# Mutating a nanobody against a Janibacter carboxylesterase

The target was pimeloyl-ACP methyl ester carboxylesterase from Janibacter, or possibly one domain of it. The modelled site spanned a strand and neighboring helices, with hydrophobic side chains bordered by polar and acidic ones.

Target sequence: MTDDLTRPVALIGTDPGTPPPGMTTITVSGDDRDQSADSAAVQLAEAAHVVAIGADAPGALSLAARHVEHVVSLVLVDPDVRLDDPVHLTTMDAVTVPTLVIASAPTPDHPVEEAQSIAGGIDNGVFVIIDGSEAPTLVNRPASVIEWASAFMSIAEGLAEARNDLITTVDKS

Starting nanobody (VHH): QVQLVESGGGLVQVGGSLRLSCVVSGSISSKNLMGWYRQAPGKRREMVADILSNGRTGYAGSVKGRFTISRDNAKKTSYLQMNNVKPEDTGVYYCRLLAYGFYWGQGTQVTVSS

The two are predicted to dock like this:
């Protein structure tokens, strides 16, 4: 699955736990979203696909907005973001990387407007619903999340071929 | 340059069926995502269905079991088969593509009459 990707996949958060296979964890610190983003950027030795869950989404958005050279793509699972916060709106306007938002809809009438608005506020945002599932989506439907995320990341690497700003590692040869 | 052209919209009676098509012109990456979104009067644009180039699909809960997204990679075309349509399915349906860029079609109107 991640064997097709040429960039690492990082799950970032204040307490990310055991990552799914093919991801590494980055534990972030700091008092706010921007400090968390700075913490993540220092730990990313090369540009990565960044995954964040729930309340860790604002920090990941800040990372993508303020440290773009570290981010190939952004995947937000069940993001918990205050849409009435002016700082959030400014941050979303600044995100240019391909961004996937994944949310659960346990019933057909389950409200998804908030998650859809996060994706819609990002120029290159995509929204995916995992039907018949409840949050936390990565816990309840891990295979579906990984399949959508890895496929999205593969597409994003194709887009990244035009980018000359990405942090890279030294050639291993 | 990449262009998306929707077709197949129109008037359909409640409980009926309609098939939408979206043809992509221009060069696209082999790994891509096609989708269908819709916008009803006075509402925000909402996701209806997505399909990856490898055939994996995803649906909004409100259409699952009634709508089917499919694609023909050789023709660079996605299809939305709409069965058992309801009044709430009325809206403008937009094709979307994620490939070398992010693209939208012009939209095609679907009107469900009782």
């Amino acid at each position: 699955m991640t064997d097709d990707l040429t960039r690492p996949v990082a799950l970032i958060g204040t307490d990310p736990g055991t990552p799914p296979p093919g991801m590494t964890t980055i534990t972030v610190s700091g008092d706010d979203r921007d400090q968390s983003a700075d913490s993540a950027a220092v730990q990313l030795a090369e540009a990565a696909h960044v995954v964040a869950i729930g309340a860790d989404a604002p920090g990941a958005l800040s990372l993508a907005a303020r440290h773009v050279e570290h981010v190939v793509s952004l995947v937000l699972v069940d993001p918990d973001v205050r849409l009435d916060d002016p700082v959030h709106l400014t941050t979303m306007d600044a995100v240019t990387v391909p961004t996937l938002v994944i949310a659960s809809a346990p019933t057909p009438d389950h409200p998804v407007e908030e998650a859809q608005s996060i994706a819609g506020g990002i120029d290159n945002g995509v929204f995916v619903i995992i039907d018949g599932s409840e949050a936390p989506t990565l816990v309840n439907r891990p295979a579906s999340v990984i399949e959508w995320a890895s496929a999205f990341m593969s597409i994003a690497e194709g887009l990244a071929e035009a980018r000359n700003d990405l942090i890279t590692t030294v050639d291993k040869s | 340059q990449v262009q998306l052209v929707e077709s197949g919209g129109g008037l359909v009676q409640v409980g009926g069926s309609l098939r939408l098509s979206c043809v992509v012109s221009g060069s696209i990456s082999s790994k891509n995502l096609m989708g269908w979104y819709r916008q009803a009067p006075g509402k925000r644009r909402e996701m209806v269905a997505d399909i990856l180039s490898n055939g994996r699909t995803g649906y909004a809960g409100s259409v699952k079991g009634r709508f089917t997204i499919s694609r023909d990679n050789a023709k660079k075309t996605s299809y939305l088969q709409m069965n058992n349509v309801k009044p709430e399915d009325t809206g403008v349906y937009y094709c979307r593509l994620l490939a070398y860029g992010f693209y939208w079609g012009q939209g095609t109107q679907v009107t469900v009459s009782s």

All structures and binding changes were predicted by computation, and none was checked experimentally. Numbering runs sequentially along each chain, without an antibody scheme. Mutated residues belong to the nanobody, and their contact partners to the target. Each design was compared with the parent sequence, meaning the best one so far.

## Design 1: R56H+R96H+G101L

In CDR2, Arg56 formed a salt bridge with the target's Glu147, hydrogen-bonded to Ser144 and lay against Trp148. In CDR3, Arg96 hydrogen-bonded to the Gly125 backbone, and Gly101 grazed Leu159.

The combination was predicted to be strongly deleterious, and no reliable binding pose emerged. Histidine is shorter than arginine and mostly uncharged, so both polar attachments may have been lost.

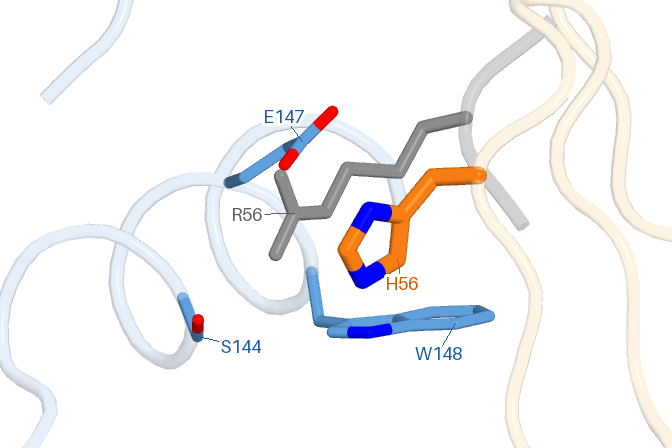
R56H near Ser144, Glu147 and Trp148, with the old side chain gray, the new one orange and target residues blue. Dashes in these pictures mark polar contacts in a single prediction; some don't hold up in repeat predictions, and the text doesn't count them.

## Design 2: R56K+R96T+G101N

The same positions changed: Arg56 beside Glu147, Arg96 at the Gly125 backbone and Gly101 near Leu159.

This design was expected to be a weaker binder. Lys56 kept the salt bridge but not the Ser144 hydrogen bond, and Asn101 made only glancing contacts. Thr96, probably too short to reach the strand, had no steady partner. The nanobody's Phe102 also lost some packing.

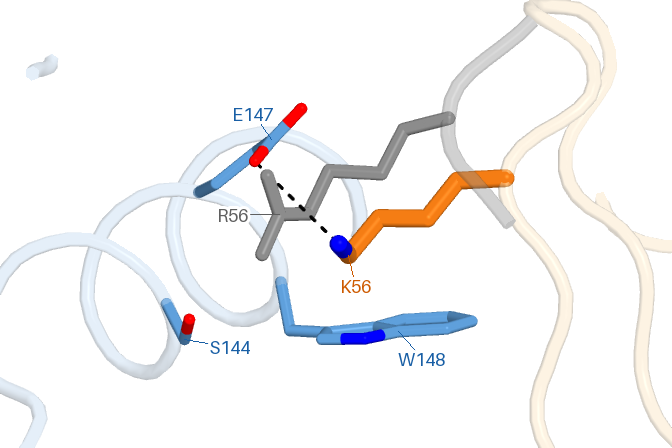
R56K beside the target's Ser144, Glu147 and Trp148.

## Design 3: L98I+Y100L+F102W

Within CDR3, Leu98 rested on Phe152 and Ile155, Tyr100 skimmed Leu159, and Phe102 lay against the target's Pro98, Asn124 and Leu159.

The mutations were predicted to be neutral, and the parent sequence stayed. Ile98 retained only Ile155, Leu100 met Gly158, and Trp102 added Val126 and Phe152. These hydrophobic exchanges may simply have redistributed the packing.

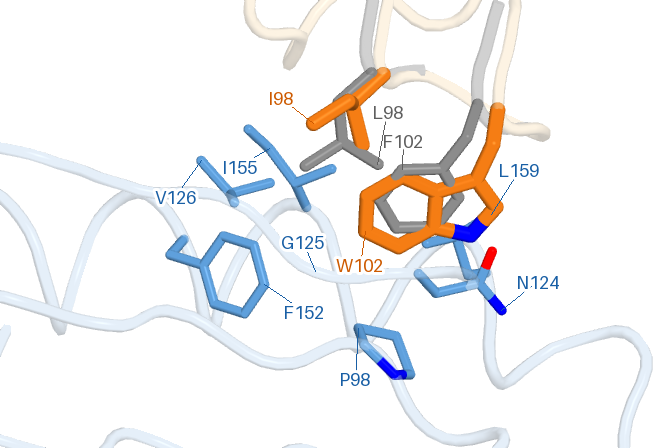
F102W and L98I among target residues including Val126, Phe152, Ile155 and Leu159.

## Design 4: Y59D+R96W+F102H

Tyr59 in CDR2 brushed Ile129, Arg96 bonded to the Gly125 backbone, and Phe102 covered the target's Pro98, Asn124 and Leu159.

The design came out far behind in the prediction and could not be placed with confidence. A rigid tryptophan is unlikely to reproduce arginine's backbone bond, although the other mutations could also have contributed.

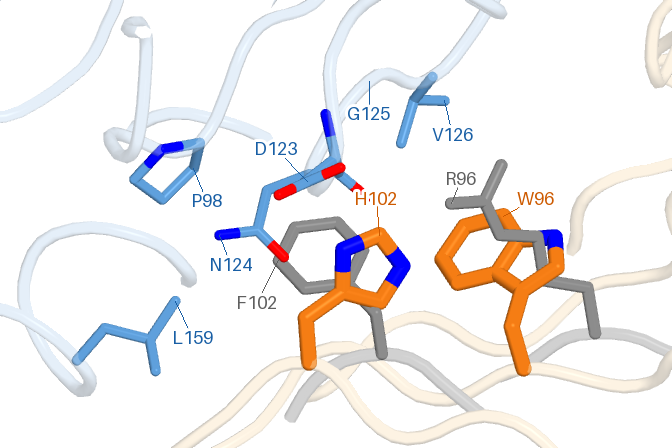
F102H and R96W near the target's Pro98, Asn124, Gly125 and Leu159.

## Design 5: L33F+L52Y

Leu33 in CDR1 lightly touched Val126, Trp148 and Ile155, while Leu52 in CDR2 sat against Trp148 and Ala151.

The pair underperformed badly in silico, leaving the pose uncertain. Two added aromatic rings may have crowded the space around Trp148.

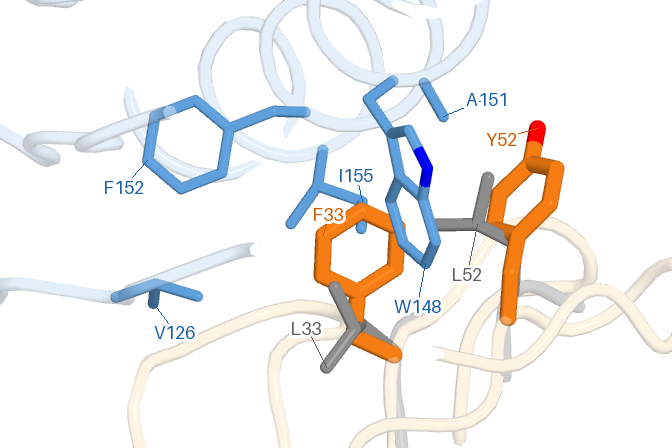
L52Y and L33F facing the target's Val126, Trp148, Ala151 and Ile155.

## Design 6: L52D+Y100L+F102G

Leu52 contacted Trp148 and Ala151, Tyr100 was at the fringe of Leu159, and Phe102 leaned on the target's Pro98, Asn124 and Leu159.

A much weaker binder was expected, with no dependable pose. Aspartate would put a charge against nonpolar surface, and glycine would remove the side chain at 102 altogether. Either could have been costly.

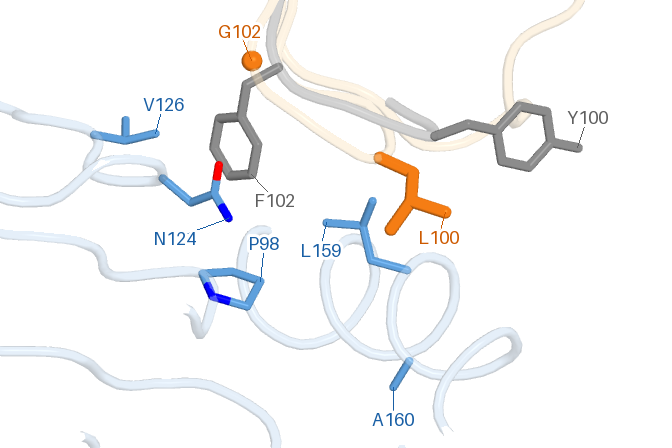
F102G and Y100L, overlaid on the parent's pose, near the target's Pro98, Asn124 and Leu159.

## Design 7: K31R+A99K+Y100D

Lys31 in CDR1 hydrogen-bonded to Ser154. Ala99 made faint contact with Ile155 and Leu159, as did Tyr100 with Leu159.

The prediction put this design far behind, without a trustworthy complex. K31R conserved charge, but the other mutations introduced charges beside a hydrophobic patch, where shedding water would probably be unfavorable.

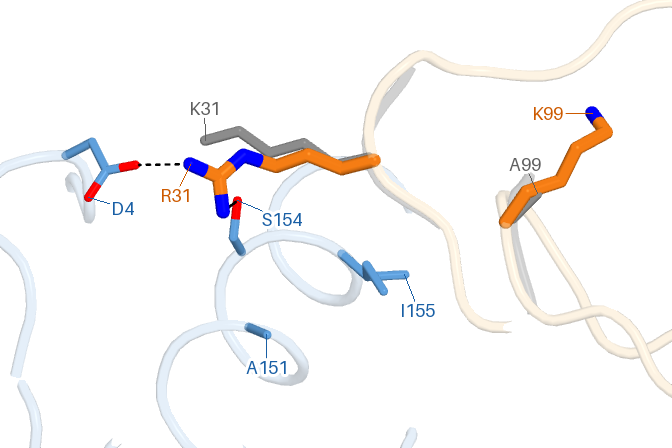
K31R and A99K with the target's Asp4, Ala151, Ser154 and Ile155.

## Design 8: L98K+Y100F

Leu98 nestled against Phe152 and Ile155, whereas Tyr100 only grazed Leu159.

These mutations were predicted to be highly deleterious, and no convincing pose was found. Y100F removed just a hydroxyl, making the lysine's charge among nonpolar side chains the likelier cause.

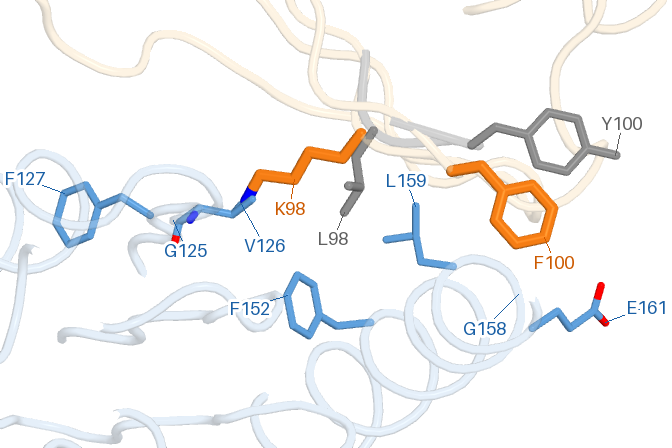
L98K and Y100F, overlaid on the parent's pose, near the target's Val126, Phe152 and Leu159.

## Design 9: R56P+L98F+F102N

Arg56 engaged Ser144, Glu147 and Trp148. Leu98 contacted Phe152 and Ile155, and Phe102 contacted the target's Pro98, Asn124 and Leu159.

This design outperformed in silico and became the parent sequence. Pro56 rested on Glu147, so the salt bridge was dispensable here. Phe98 spread across the target's Pro98, Val126, Phe152, Ile155 and Leu159, while Asn102 hydrogen-bonded to the Asp123 backbone. The new ring may have taken over the hydrophobic role of position 102, though no mutation was tested alone.

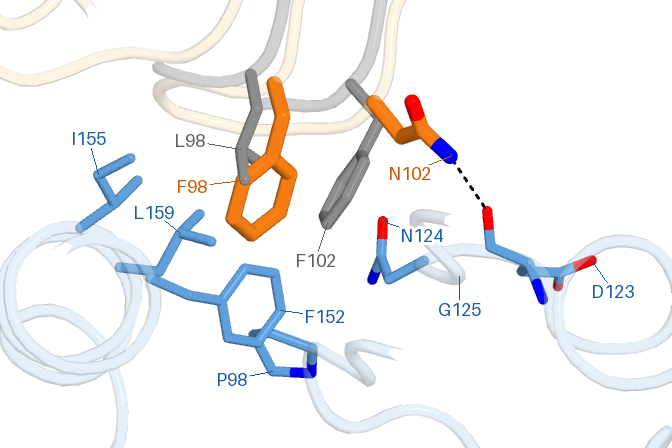
L98F and F102N near the target's Asp123, Asn124, Phe152, Ile155 and Leu159.

## Design 10: L52P+F98L

Leu52 lay on Trp148 and Ala151, and Phe98 spanned the hydrophobic patch around Phe152. F98L restored the original residue.

The design was expected to be a much stronger binder and was carried forward. Pro52 kept Trp148, and Leu98 now met Asn124 and Leu159. The nanobody's Arg96 gained a hydrogen bond to the Asp123 backbone, and its Lys31 reached Ile155 but lost a salt bridge to Asp4. Packing decreased at both mutated positions, so contacts alone did not explain the gain. Proline may have stiffened CDR2 in a favorable shape.

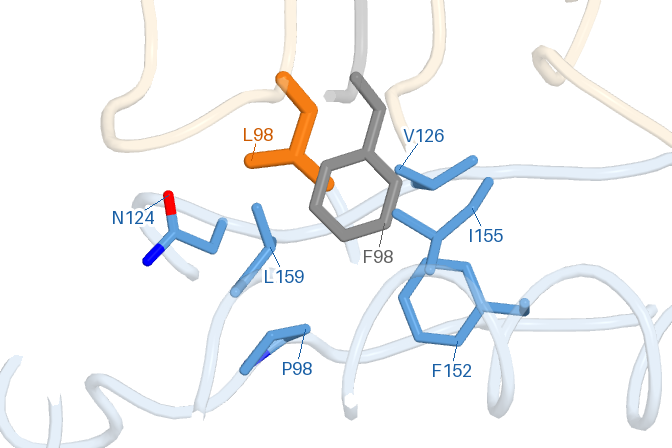
F98L among target residues including Asn124, Phe152, Ile155 and Leu159.

## Design 11: T57V+A99E

Both positions were peripheral, with Thr57 in CDR2 skimming Trp148 and Ala99 skimming Leu159.

The pair was predicted to be deleterious. Both contacts stayed marginal, and the nanobody's framework Met47 lost its packing against Ile129. Glutamate may have been poorly suited to a nonpolar neighbor.

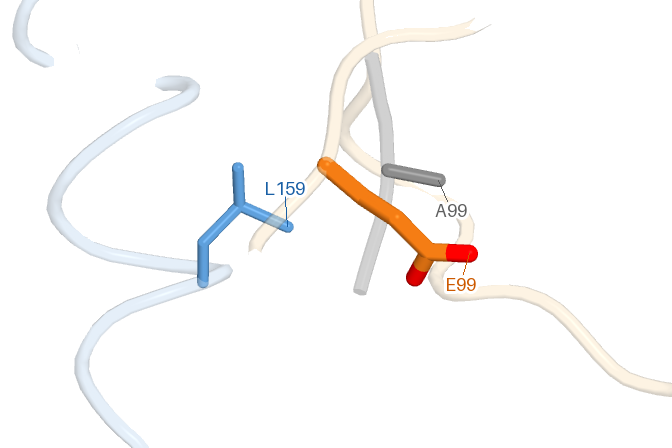
A99E beside the target's Leu159.

## Design 12: S53I+Y59R+A99D

Ser53 in CDR2, Tyr59 and Ala99 made light contact with Ile155, Ile129 and Leu159, respectively.

The design underperformed by a wide margin in silico. Arg59 formed a salt bridge with Asp131, but Ile53 and Asp99 added nothing, and the nanobody's Met47 lost a backbone hydrogen bond to Gln116. The new ion pair apparently could not offset that loss or the charge near Leu159.

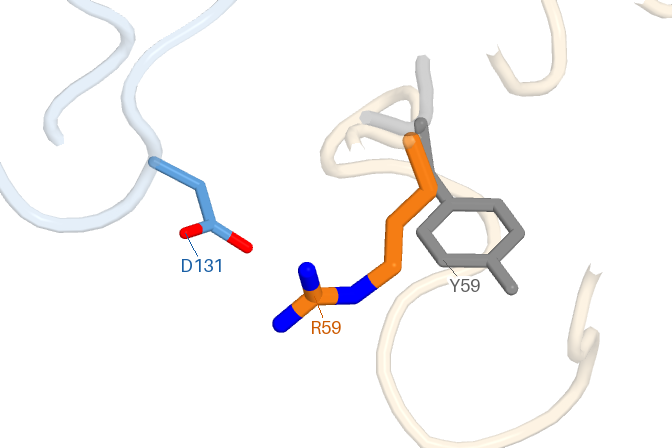
Y59R next to the target's Asp131.

## Design 13: S53F+A99M

Ser53 sat at the edge of Ile155, and Ala99 at the edge of Leu159.

This design came out behind in the prediction. Phe53 settled against Ser154 and Ile155, while the nanobody's Lys31 lost Ile155, suggesting competition for the same surface. Met99 remained peripheral despite being hydrophobic, so charge could not be the whole explanation for the setbacks involving position 99.

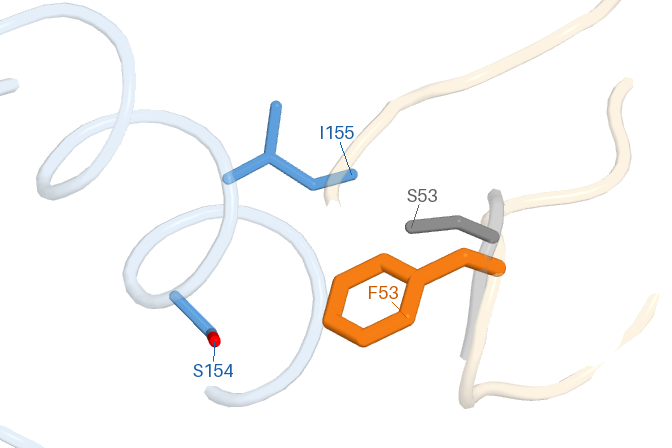
S53F against the target's Ser154 and Ile155.

## Design 14: L33M+L98R

Leu33 now pressed against Val126, and Leu98 against Asn124 and Leu159.

Binding was predicted to be much weaker, and the pose was unresolved. As with lysine earlier, a positive charge at 98 probably conflicted with the hydrophobic patch, though Met33 may have shared the blame.

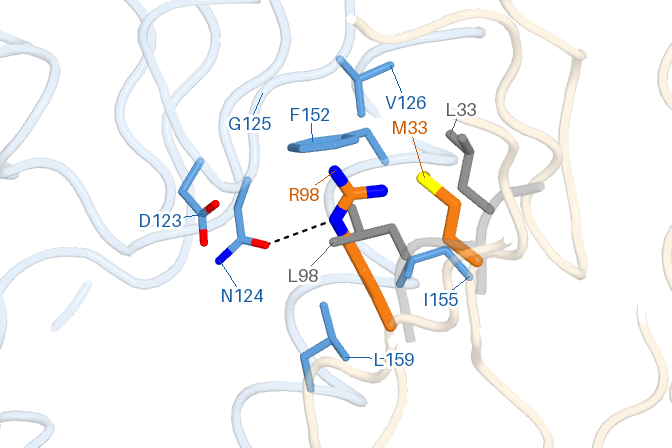
L98R and L33M near the target's Asn124, Val126, Phe152 and Leu159.

## Design 15: S29L+N32M+Y59F

In CDR1, Ser29 brushed Leu159 and Asn32 brushed Ile155. Tyr59 had a similarly slight contact with Ile129.

The mutations were predicted to be strongly deleterious. Leu29 found no steady partner, Met32 and Phe59 stayed marginal, and the nanobody's Met47 lost Ile129. The added hydrophobicity brought no new packing, but the contacts did not account for so large a decline.

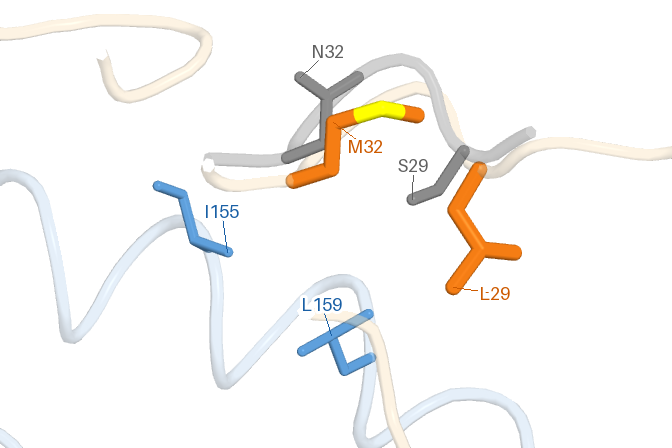
S29L and N32M near the target's Ile155 and Leu159.

## Design 16: D50Y+P52F

Asp50 in CDR2 loosely bordered Val126, Phe127, Val128 and Trp148, while Pro52 rested on Trp148.

The design fell far behind in the prediction, with no credible pose. As in design 5, two aromatic rings near Trp148 may have been too bulky.

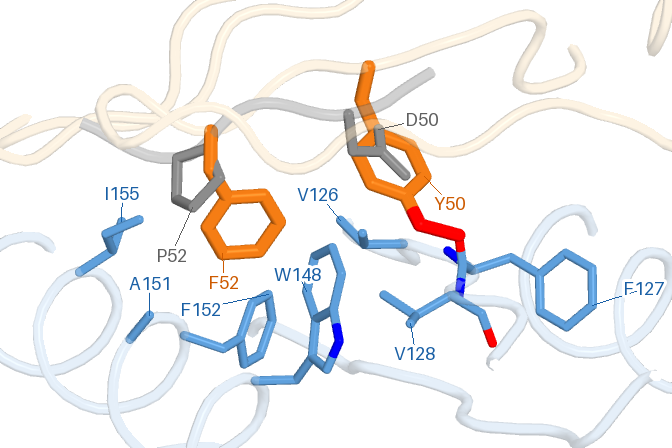
D50Y and P52F facing target residues including Val126, Val128 and Trp148.

## Design 17: D50V+G58S

Asp50 lay just off the Val126–Val128 strand and Trp148, and Gly58 in CDR2 also grazed Trp148.

The pair was predicted to be beneficial and became the parent sequence. Val50 made firm contact with Trp148. Ser58 fitted against Val128 and Trp148 and hydrogen-bonded to the Ile129 backbone. Replacing a charge beside nonpolar residues and adding a backbone bond could both have helped.

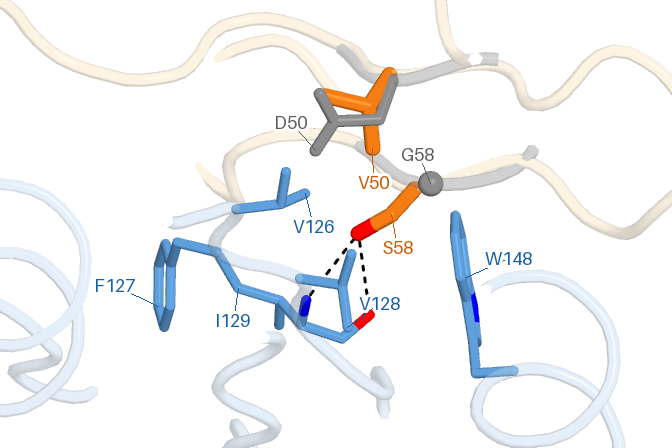
D50V and G58S beside the target's Val128, Ile129 and Trp148.

## Design 18: P56G+Y59P+A99L

Pro56 lay against Glu147 and Trp148, Tyr59 skimmed Ile129, and Ala99 skimmed Leu159.

A far weaker binder was expected. The pose shifted, and Leu99 met the target's Pro98, Asn124, Phe152 and Leu159. However, Gly56 and Pro59 had no steady partners, and the nanobody's Met47 lost Gln116 and Ile129. The new CDR3 packing seemingly came at the expense of CDR2 and framework contacts.

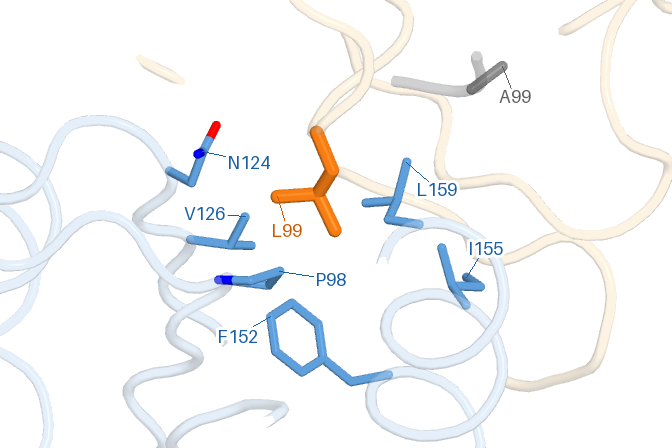
A99L, with the parent overlaid on the new pose, near the target's Pro98, Asn124, Phe152 and Leu159.

## What the target favored

Design 17 was the best overall, carrying D50V+L52P+R56P+G58S+F102N relative to the start. It had a confidently modelled interface and was predicted to be a much stronger binder than the starting nanobody.

Final sequence: QVQLVESGGGLVQVGGSLRLSCVVSGSISSKNLMGWYRQAPGKRREMVAVIPSNGPTSYAGSVKGRFTISRDNAKKTSYLQMNNVKPEDTGVYYCRLLAYGNYWGQGTQVTVSS

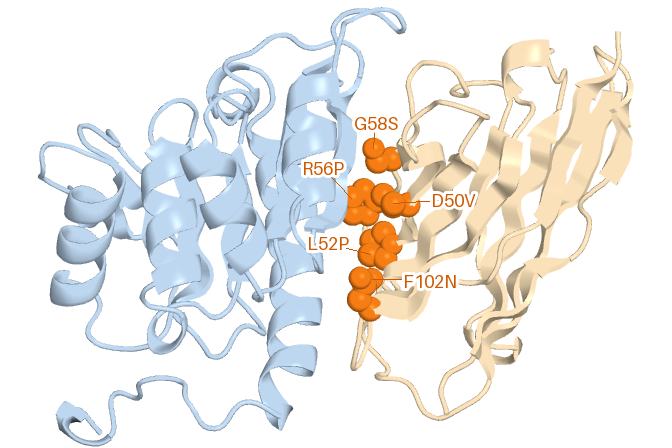
The final complex, with the target pale blue, the nanobody pale orange and side chains differing from the start as orange spheres.

The predictions favored compact CDR2 side chains around the target's Trp148, namely Val50, Pro52, Pro56 and Ser58. They also favored polar groups able to reach the target's backbone: Ser58 at Ile129, Arg96 at Asp123 and Gly125, and Asn102 at Asp123. Position 98 suited a hydrophobic residue facing the patch around Leu159, with leucine in the best design.

Several original nanobody residues completed the modelled interface. Lys31 bonded to Ser154, and Leu33 covered Val126. In the framework, Arg44 bonded to Ser117, Met47 engaged Gln116, Phe127 and Ile129, and Lys64 paired with Asp131.

The predictions argued against aromatic bulk at nanobody positions 33, 50 and 52, charge at 98 to 100, and replacing Arg96, Tyr59 or Ala99. Because mutations were always combined, these preferences remain inferences about individual positions. A new salt bridge or extra packing did not pay off in silico when established contacts, especially those of the nanobody's Met47, were lost.